Design review of a minibinder against translation initiation factor IF-1

The target is translation initiation factor IF-1 from the Patescibacteria group.

Target sequence: MSDQKQKEDGTIIDALPDTKFKVKLNDGREILAYLAGKMRINYIKVMIGDKVTLELSPDGTKGRIIFRK

Starting binder sequence: SPSLERKMKIVAEIDEFFKAALETDDLDELADILDNIQDRADELSSEVARIINRQIDKIARASKSERPKYIKIGLELVPVVAEIVEEEEANQ

Predicted starting complex, target first:
């Protein structure tokens, strides 16, 4: 069975405590997300207004930010 | 209870991921391990997810020489996570 993760684009709309973010996806959903390990290791930060790409959880309710555009 | 047993299995998996993080010199592998830890913590509760997110951030930002110290702190947090899970299940 394929385990390819669903990727979506969105915009950071809020920065929450403990390095979590609220992201508005291009399809209109608002989800909670955190930075992927690769971004953390490379000291990449995001802020409100940034356009990002996320990997979504299987149920689509959470995300991992993998890229800042 | 079956719910508690499942969650304690997840806690044990988090412990094993921290141990794997200590053994790798590969930053790509480390990044994947940290993502796995966060995913498992998210299945437990928002409080555990928050504690774990903070610790994996410290691991990821650490210099190569200091990284083992922060991973070992992650291992020391596993019993704390277990206790939180037990308390949350008792209050369900």
């Amino acid at each position: 069975m394929s385990d390819q993760k669903q990727k979506e684009d969105g915009t950071i709309i809020d920065a929450l405590p403990d390095t979590k973010f609220k992201v508005k996806l291009n399809d209109g959903r608002e989800i909670l997300a955190y930075l992927a390990g690769k971004m953390r290791i490379n000291y990449i930060k995001v802020m409100i207004g940034d356009k990002v790409t996320l990997e979504l959880s299987p149920d689509g309710t959470k995300g991992r930010i993998i890229f800042r555009k | 209870s079956p719910s508690l047993e499942r969650k304690m299995k997840i806690v044990a998996e988090i412990d094993e991921f921290f141990k794997a993080a200590l053994e790798t010199d590969d930053l790509d592998e480390l990044a994947d391990i940290l993502d796995n830890i966060q995913d498992r913590a998210d299945e437990l509760s928002s409080e555990v997810a928050r504690i774990i997110n903070r610790q994996i951030d410290k691991i990821a930002r650490a210099s190569k020489s200091e990284r083992p110290k922060y991973i070992k702190i992650g291992l020391e947090l596993v019993p704390v996570v277990a206790e939180i899970v037990e308390e949350e299940e008792a209050n369900q």

Every structure and binding outcome described here comes from computation, and none from experiment.

The first candidate carries D57E in helix 3 of the binder, where D57 forms a salt bridge with the target's R40. In terms of predicted binding, D57E is neither a gain nor a loss relative to the parent sequence, meaning the best design so far. Glutamate makes the same salt bridge, so its extra length seems to add nothing. The parent keeps D57.

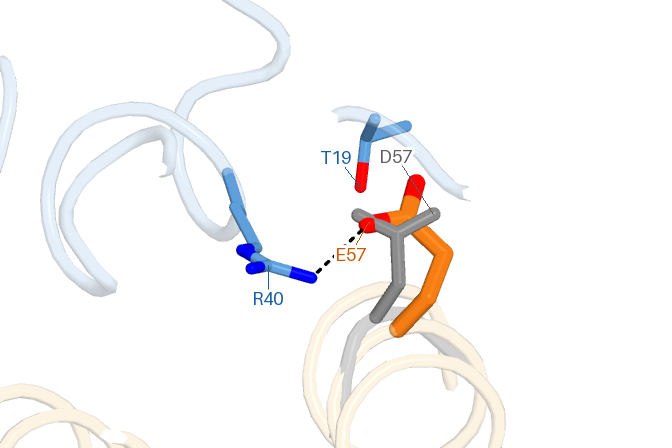
D57E beside the target's T19 and R40, with the old side chain in gray, the new one in orange and target residues in blue. The close-ups each come from a single predicted structure, whose polar contacts are dashed; a bond that most other predictions lack is treated as absent in the text.

R50D reverses a charge in helix 3, where R50 only grazes the target's D18. The variant shows better predicted binding and becomes the parent sequence. D50 forms a salt bridge with the target's K20, and the binder's R54 now rests against the target's D18. An acid probably suits this spot because it pairs with a lysine that arginine would repel.

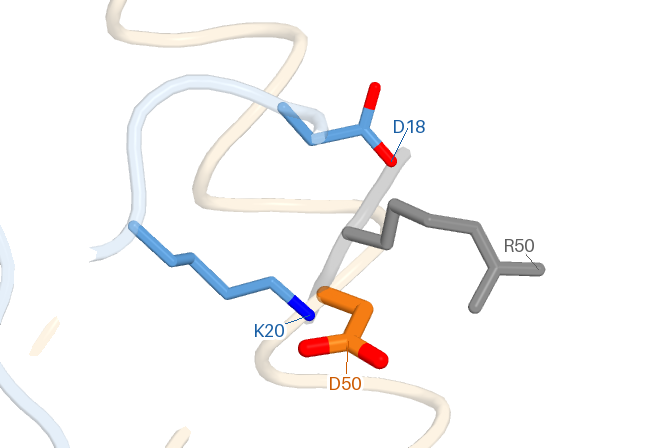
R50D with the target's D18 and K20.

D35R and D42E come together in helix 2. D35 hydrogen-bonds to the backbone of the target's G37 and lies against its R64 in a salt bridge, while D42 hydrogen-bonds to the target's Y34. The variant is predicted to bind the target far worse and is dropped. The model cannot place it reliably, so there are no new contacts to read. An arginine facing the target's R64 is a plausible cause, though D42E may contribute.

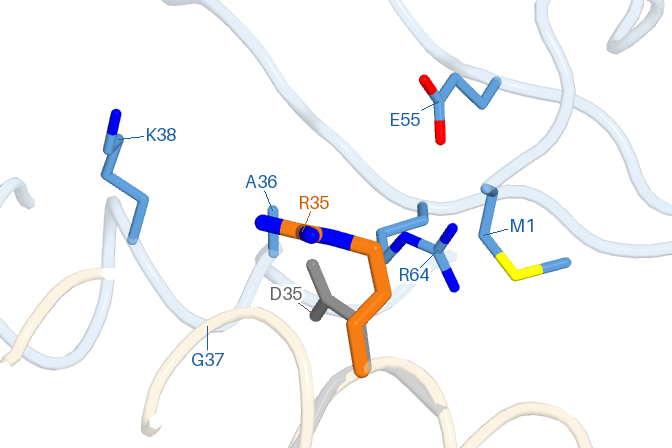
D35R, laid onto the parent's pose, with the target's G37, K38 and R64.

The next candidate combines D35E with R61V. D35 ties the binder to the target's G37 and R64, and R61 in helix 3 has a backbone hydrogen bond with the target's Y43. Following these mutations, the complex shows severely impaired predicted binding, and the parent stands. No dependable binding arrangement emerges. Glutamate keeps the charge, so either the length of residue 35 matters or valine is poorly tolerated at 61, or both.

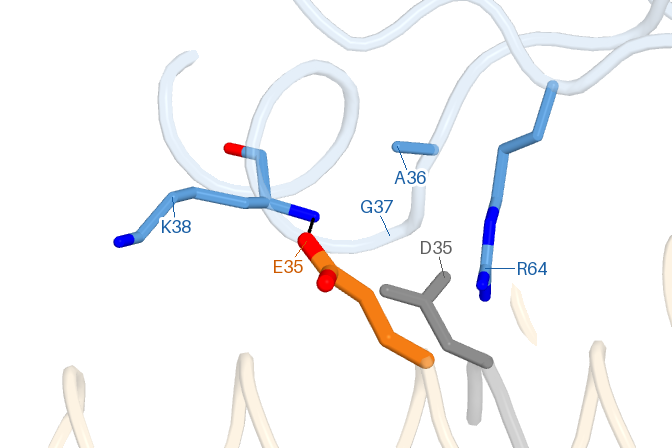
D35E with the target's A36, G37, K38 and R64.

Q38M alters a helix 2 residue that lies against the target's Y34, and S65K alters a helix 4 residue with no lasting target contact. In terms of predicted binding, the pair is an improvement over the parent sequence, and both are carried forward. M38 also lies against the target's Y34, while K65 stays out of the interface. Methionine may be a better nonpolar partner for the aromatic ring, but neither mutation is tested alone.

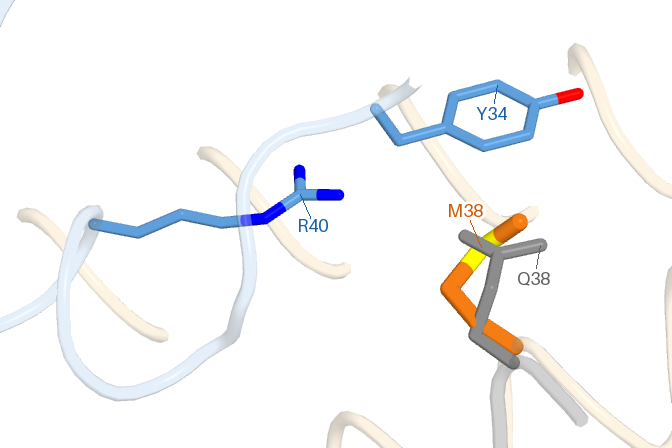
Q38M with the target's Y34 and R40.

L30I and A60L change two nonpolar residues. L30 in helix 2 touches the target's I41, and A60 in helix 3 touches its R40 and I41. The variant shows much poorer predicted binding and is set aside. I30 loses steady contact, while L60 keeps its neighbors and also reaches the target's G37. The binder's A31 picks up the target's I41, and its D32 pairs with the target's K38. However, the binder's I56, D57 and R61 lose contacts with the target's R40, T19 and Y43, respectively. The larger residue at 60 may push helix 3 out of place, although L30I could share responsibility.

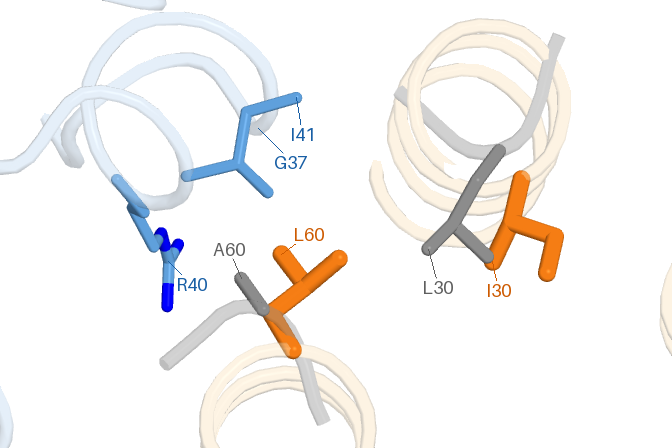
A60L and L30I with the target's G37, R40 and I41.

D42V replaces a helix 2 aspartate that, in the current parent, forms a salt bridge with the target's K62. It comes with S46D in helix 3, where serine has no consistent partner. The variant is predicted to bind the target better and becomes the parent sequence. V42 sits against the target's Y34 and K62, and D46 takes over the salt bridge to that lysine. The pair probably works by adding nonpolar contact while preserving the charge pairing.

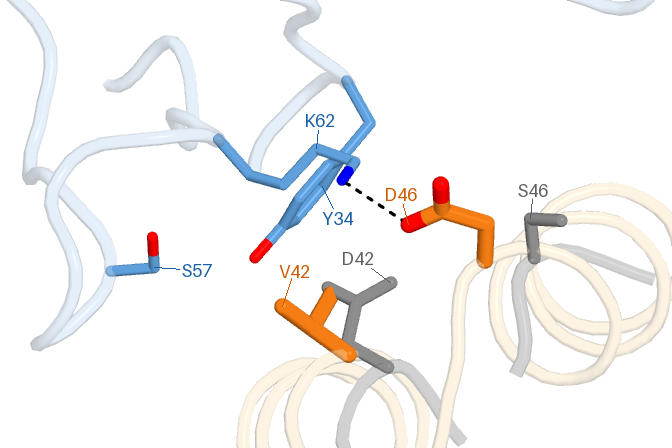
D42V and S46D with the target's Y34, S57 and K62.

D57E returns on the updated parent, where D57 touches the target's T19 and pairs with its R40. Following D57E, the complex shows essentially unchanged predicted binding, so D57 stays. E57 keeps both interactions, though the binder's N53 loses its backbone hydrogen bond with the target's R40, and its R61 no longer leans on the target's Y43. Either acid appears adequate here.

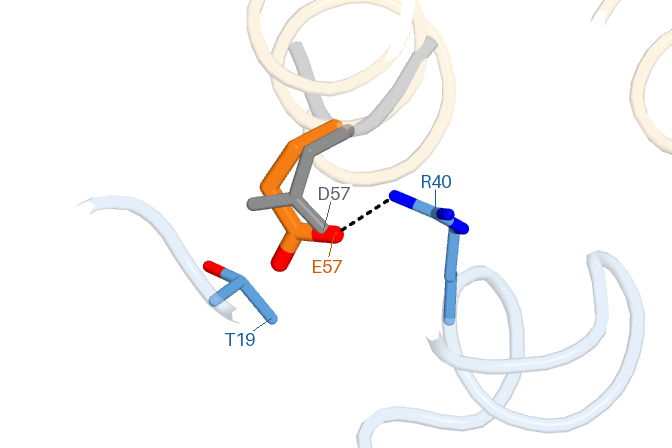
D57E with the target's T19 and R40.

D35N removes the charge from the residue that engages the target's G37 and R64, and D46E lengthens the acid paired with the target's K62. In terms of predicted binding, this candidate is a step backward from the parent sequence and is not kept. N35 retains the hydrogen bond to the target's G37 and still touches its R64, but without a salt bridge. E46 only brushes the target's K62. The lost charge pairing likely explains the decline, in unknown shares between the two sites.

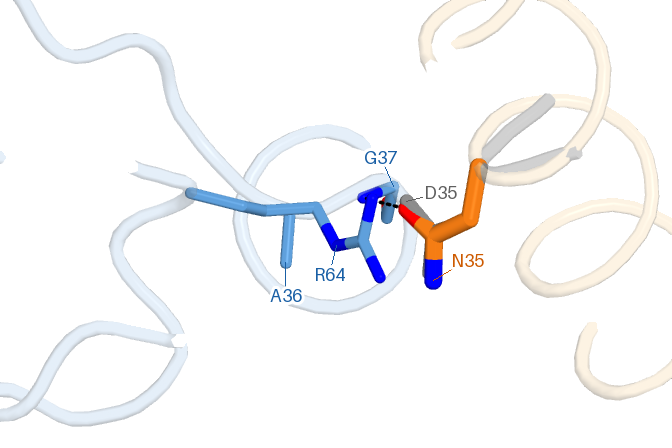
D35N with the target's A36, G37 and R64.

R54K and A60I both fall in helix 3. R54 lies against the target's D18 in a salt bridge, and A60 sits by the target's R40 and I41. The variant shows much poorer predicted binding and is discarded. K54 still touches the target's D18 but loses the salt bridge. I60 keeps alanine's neighbors, yet the binder's L27 and L30 come away from the target's I41, and its N53 loses the backbone hydrogen bond with the target's R40. Bulk at 60 again looks disruptive, though the lysine may also be costly.

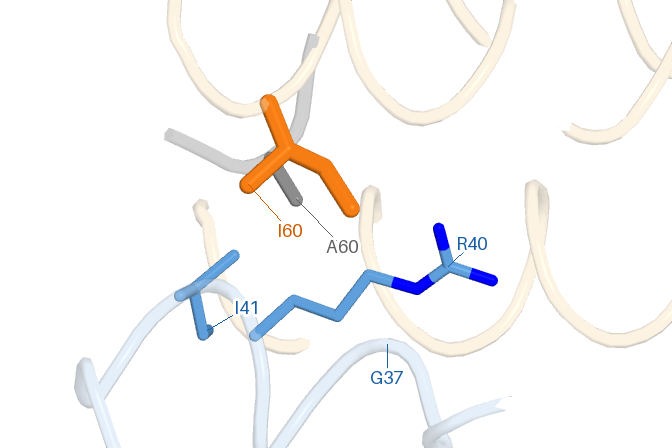
A60I with the target's G37, R40 and I41.

D35M, on its own, puts a nonpolar side chain in place of the aspartate that holds the target's G37 and R64. The variant is predicted to bind the target far worse, and D35 is retained. M35 still touches the target's R64 but makes neither the salt bridge nor the hydrogen bond, and the binder's D39 loses its salt bridge with the target's K5. This suggests that the polar bonds at 35 matter far more than simply filling the space.

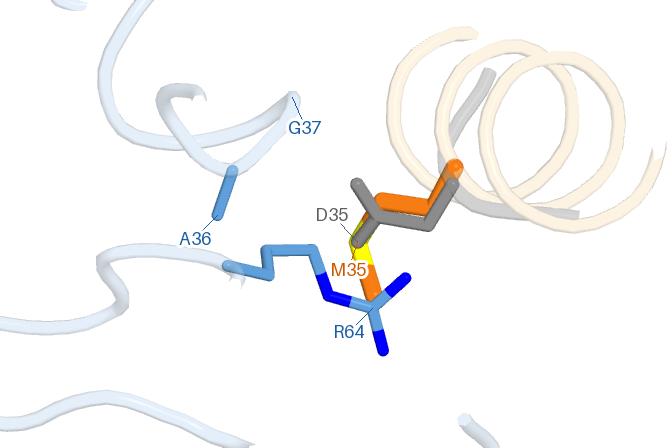
D35M with the target's A36, G37 and R64.

Another candidate pairs D35F with D57P. D35 engages the target's G37 and R64, and D57 engages its T19 and R40. Following these mutations, the complex shows greatly impaired predicted binding, and neither is kept. The model finds no trustworthy placement for the binder. Each mutation removes an acid that pairs with a target arginine, and proline may also distort helix 3.

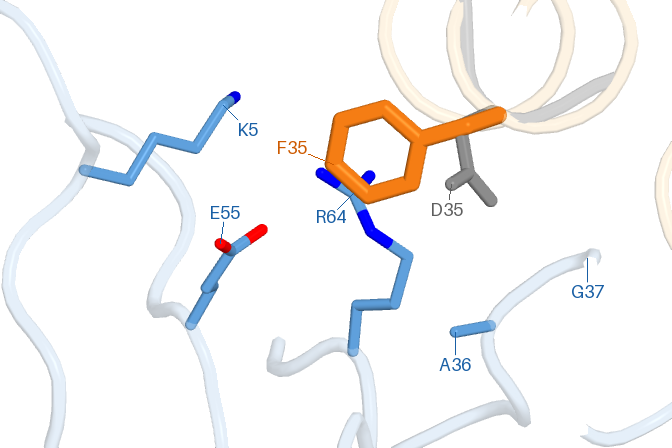
D35F, laid onto the parent's pose, with the target's K5, G37 and R64.

D39F and V42A both lie in helix 2. D39 forms salt bridges with the target's K5 and R64, and V42 rests on its Y34 and K62. In terms of predicted binding, the pair is a step backward, so the parent sequence stands. F39 spreads over the target's L56, S57, G63 and R64, while A42 hardly reaches valine's partners. The binder's D35 gains a backbone hydrogen bond with the target's R64, but its L27 leaves the target's I41. The new aromatic contact apparently fails to make up for the lost salt bridges and the smaller residue at 42.

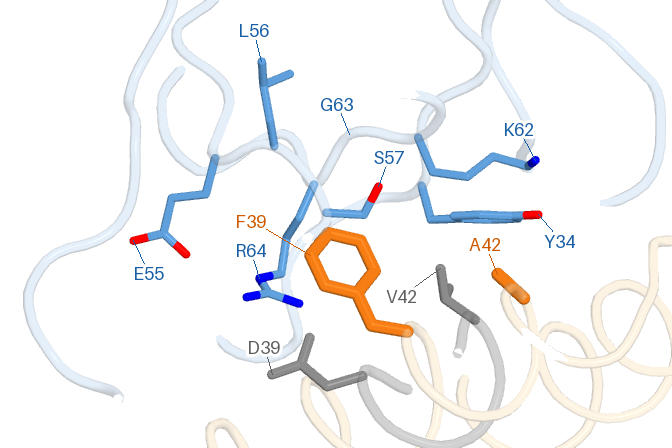
D39F and V42A with the target's Y34, L56, S57, K62, G63 and R64.

D35Y alone replaces the aspartate bonded to the target's G37 and R64. The variant shows far poorer predicted binding and is dropped. Its position on the target is too uncertain to yield contacts. Tyrosine can form hydrogen bonds, but it is bulky and uncharged, and this site seems to need a compact acid.

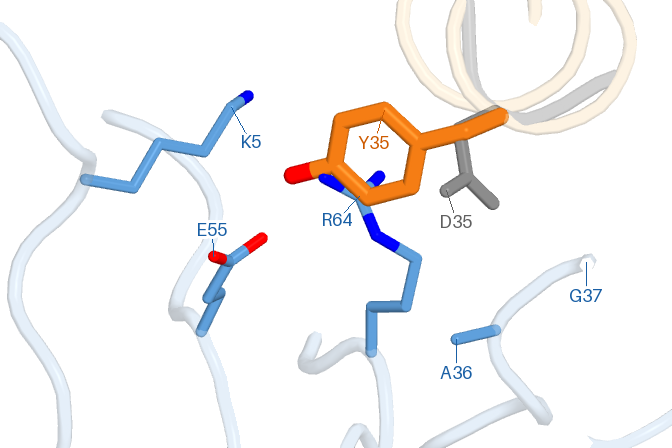
D35Y, laid onto the parent's pose, with the target's K5, G37 and R64.

A31G removes the helix 2 methyl group that touches the target's G37 and K38. The variant is predicted to bind the target about as well, and the parent keeps A31. G31 makes only faint contact with the target's G37, K38 and I41, so the methyl group probably contributes little.

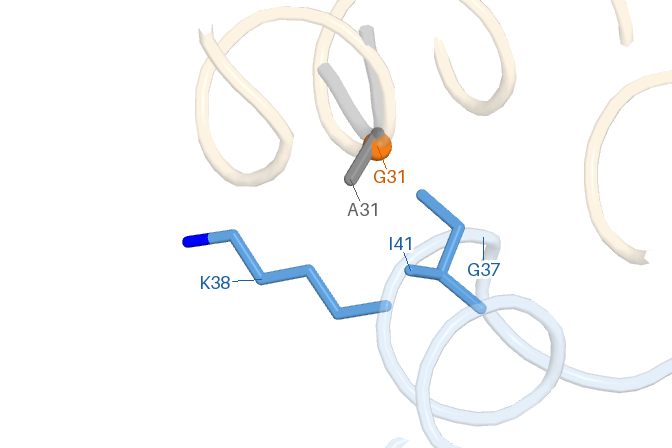
A31G with the target's G37, K38 and I41.

M38Q restores the original glutamine in place of the methionine against the target's Y34. It comes with D57T, at the acid that touches the target's T19 and pairs with its R40. Following these mutations, the complex shows sharply impaired predicted binding, and both are set aside. Q38 still lies against the tyrosine, and T57 hydrogen-bonds to the target's T19 and R40 without a salt bridge. Since glutamate is tolerated at 57, the lost charge is a likely cause, perhaps compounded by giving up methionine.

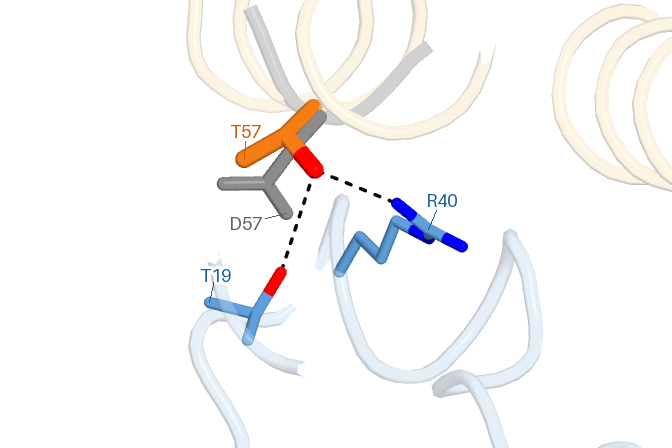
D57T with the target's T19 and R40.

D39N and D50L each neutralize an acid. D39 pairs with the target's K5 and R64, and D50 with its K20. In terms of predicted binding, this candidate is a large step backward from the parent sequence and is not kept. N39 has only a hydrogen bond to the target's R64, and L50 merely rests against its K20. Neutral contacts seem to be poor substitutes for these salt bridges, though the two losses cannot be separated.

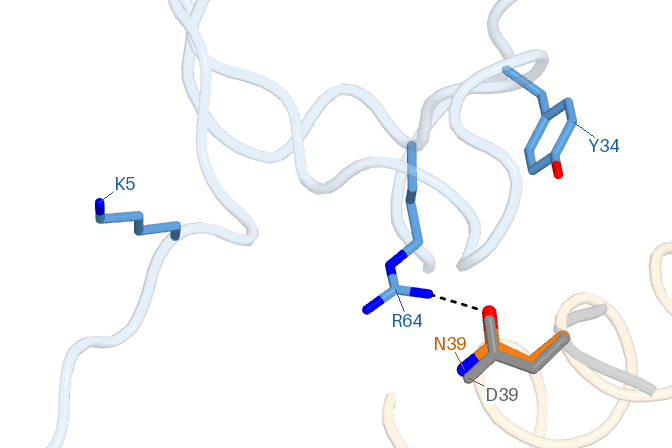
D39N with the target's K5, Y34 and R64.

The best design overall carries Q38M, D42V, S46D, R50D and S65K. It is predicted to bind far better than the starting sequence, with a confidently modelled interface.

Final binder sequence: SPSLERKMKIVAEIDEFFKAALETDDLDELADILDNIMDRAVELSDEVADIINRQIDKIARASKKERPKYIKIGLELVPVVAEIVEEEEANQ

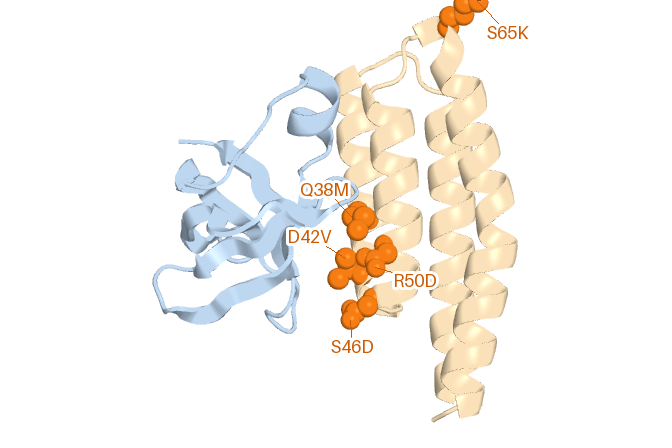
The whole final complex, with the target in pale blue, the binder in pale orange and the side chains that differ from the start as orange spheres.

The predictions favor a binder whose helices 2 and 3 present acids to the target's lysines and arginines. D35 is the most clearly supported, joining the target's G37 backbone and R64, and every candidate that replaces it fares worse. The binder's D39 pairs with the target's K5 and R64, D46 with K62, D50 with K20, and D57 with R40. Aspartate at 50 improves predicted binding on its own, and glutamate serves about as well as aspartate at 57. The target's acidic D18 is met by the binder's R54, while the binder's N53 hydrogen-bonds to the target's D18 and R40.

Nonpolar side chains are favored in two places, with the binder's M38 and V42 against the target's Y34, and its L27, L30 and small A60 around the target's I41. The binder's I56 and R61 add contact with the target's R40 and Y43, respectively, and position 31 accepts alanine or glycine. The predictions argue most directly against methionine or tyrosine at 35. On the less certain evidence of paired mutations, they also disfavor neutralizing the other interface acids, enlarging residue 60, shrinking residue 42 or putting proline in helix 3.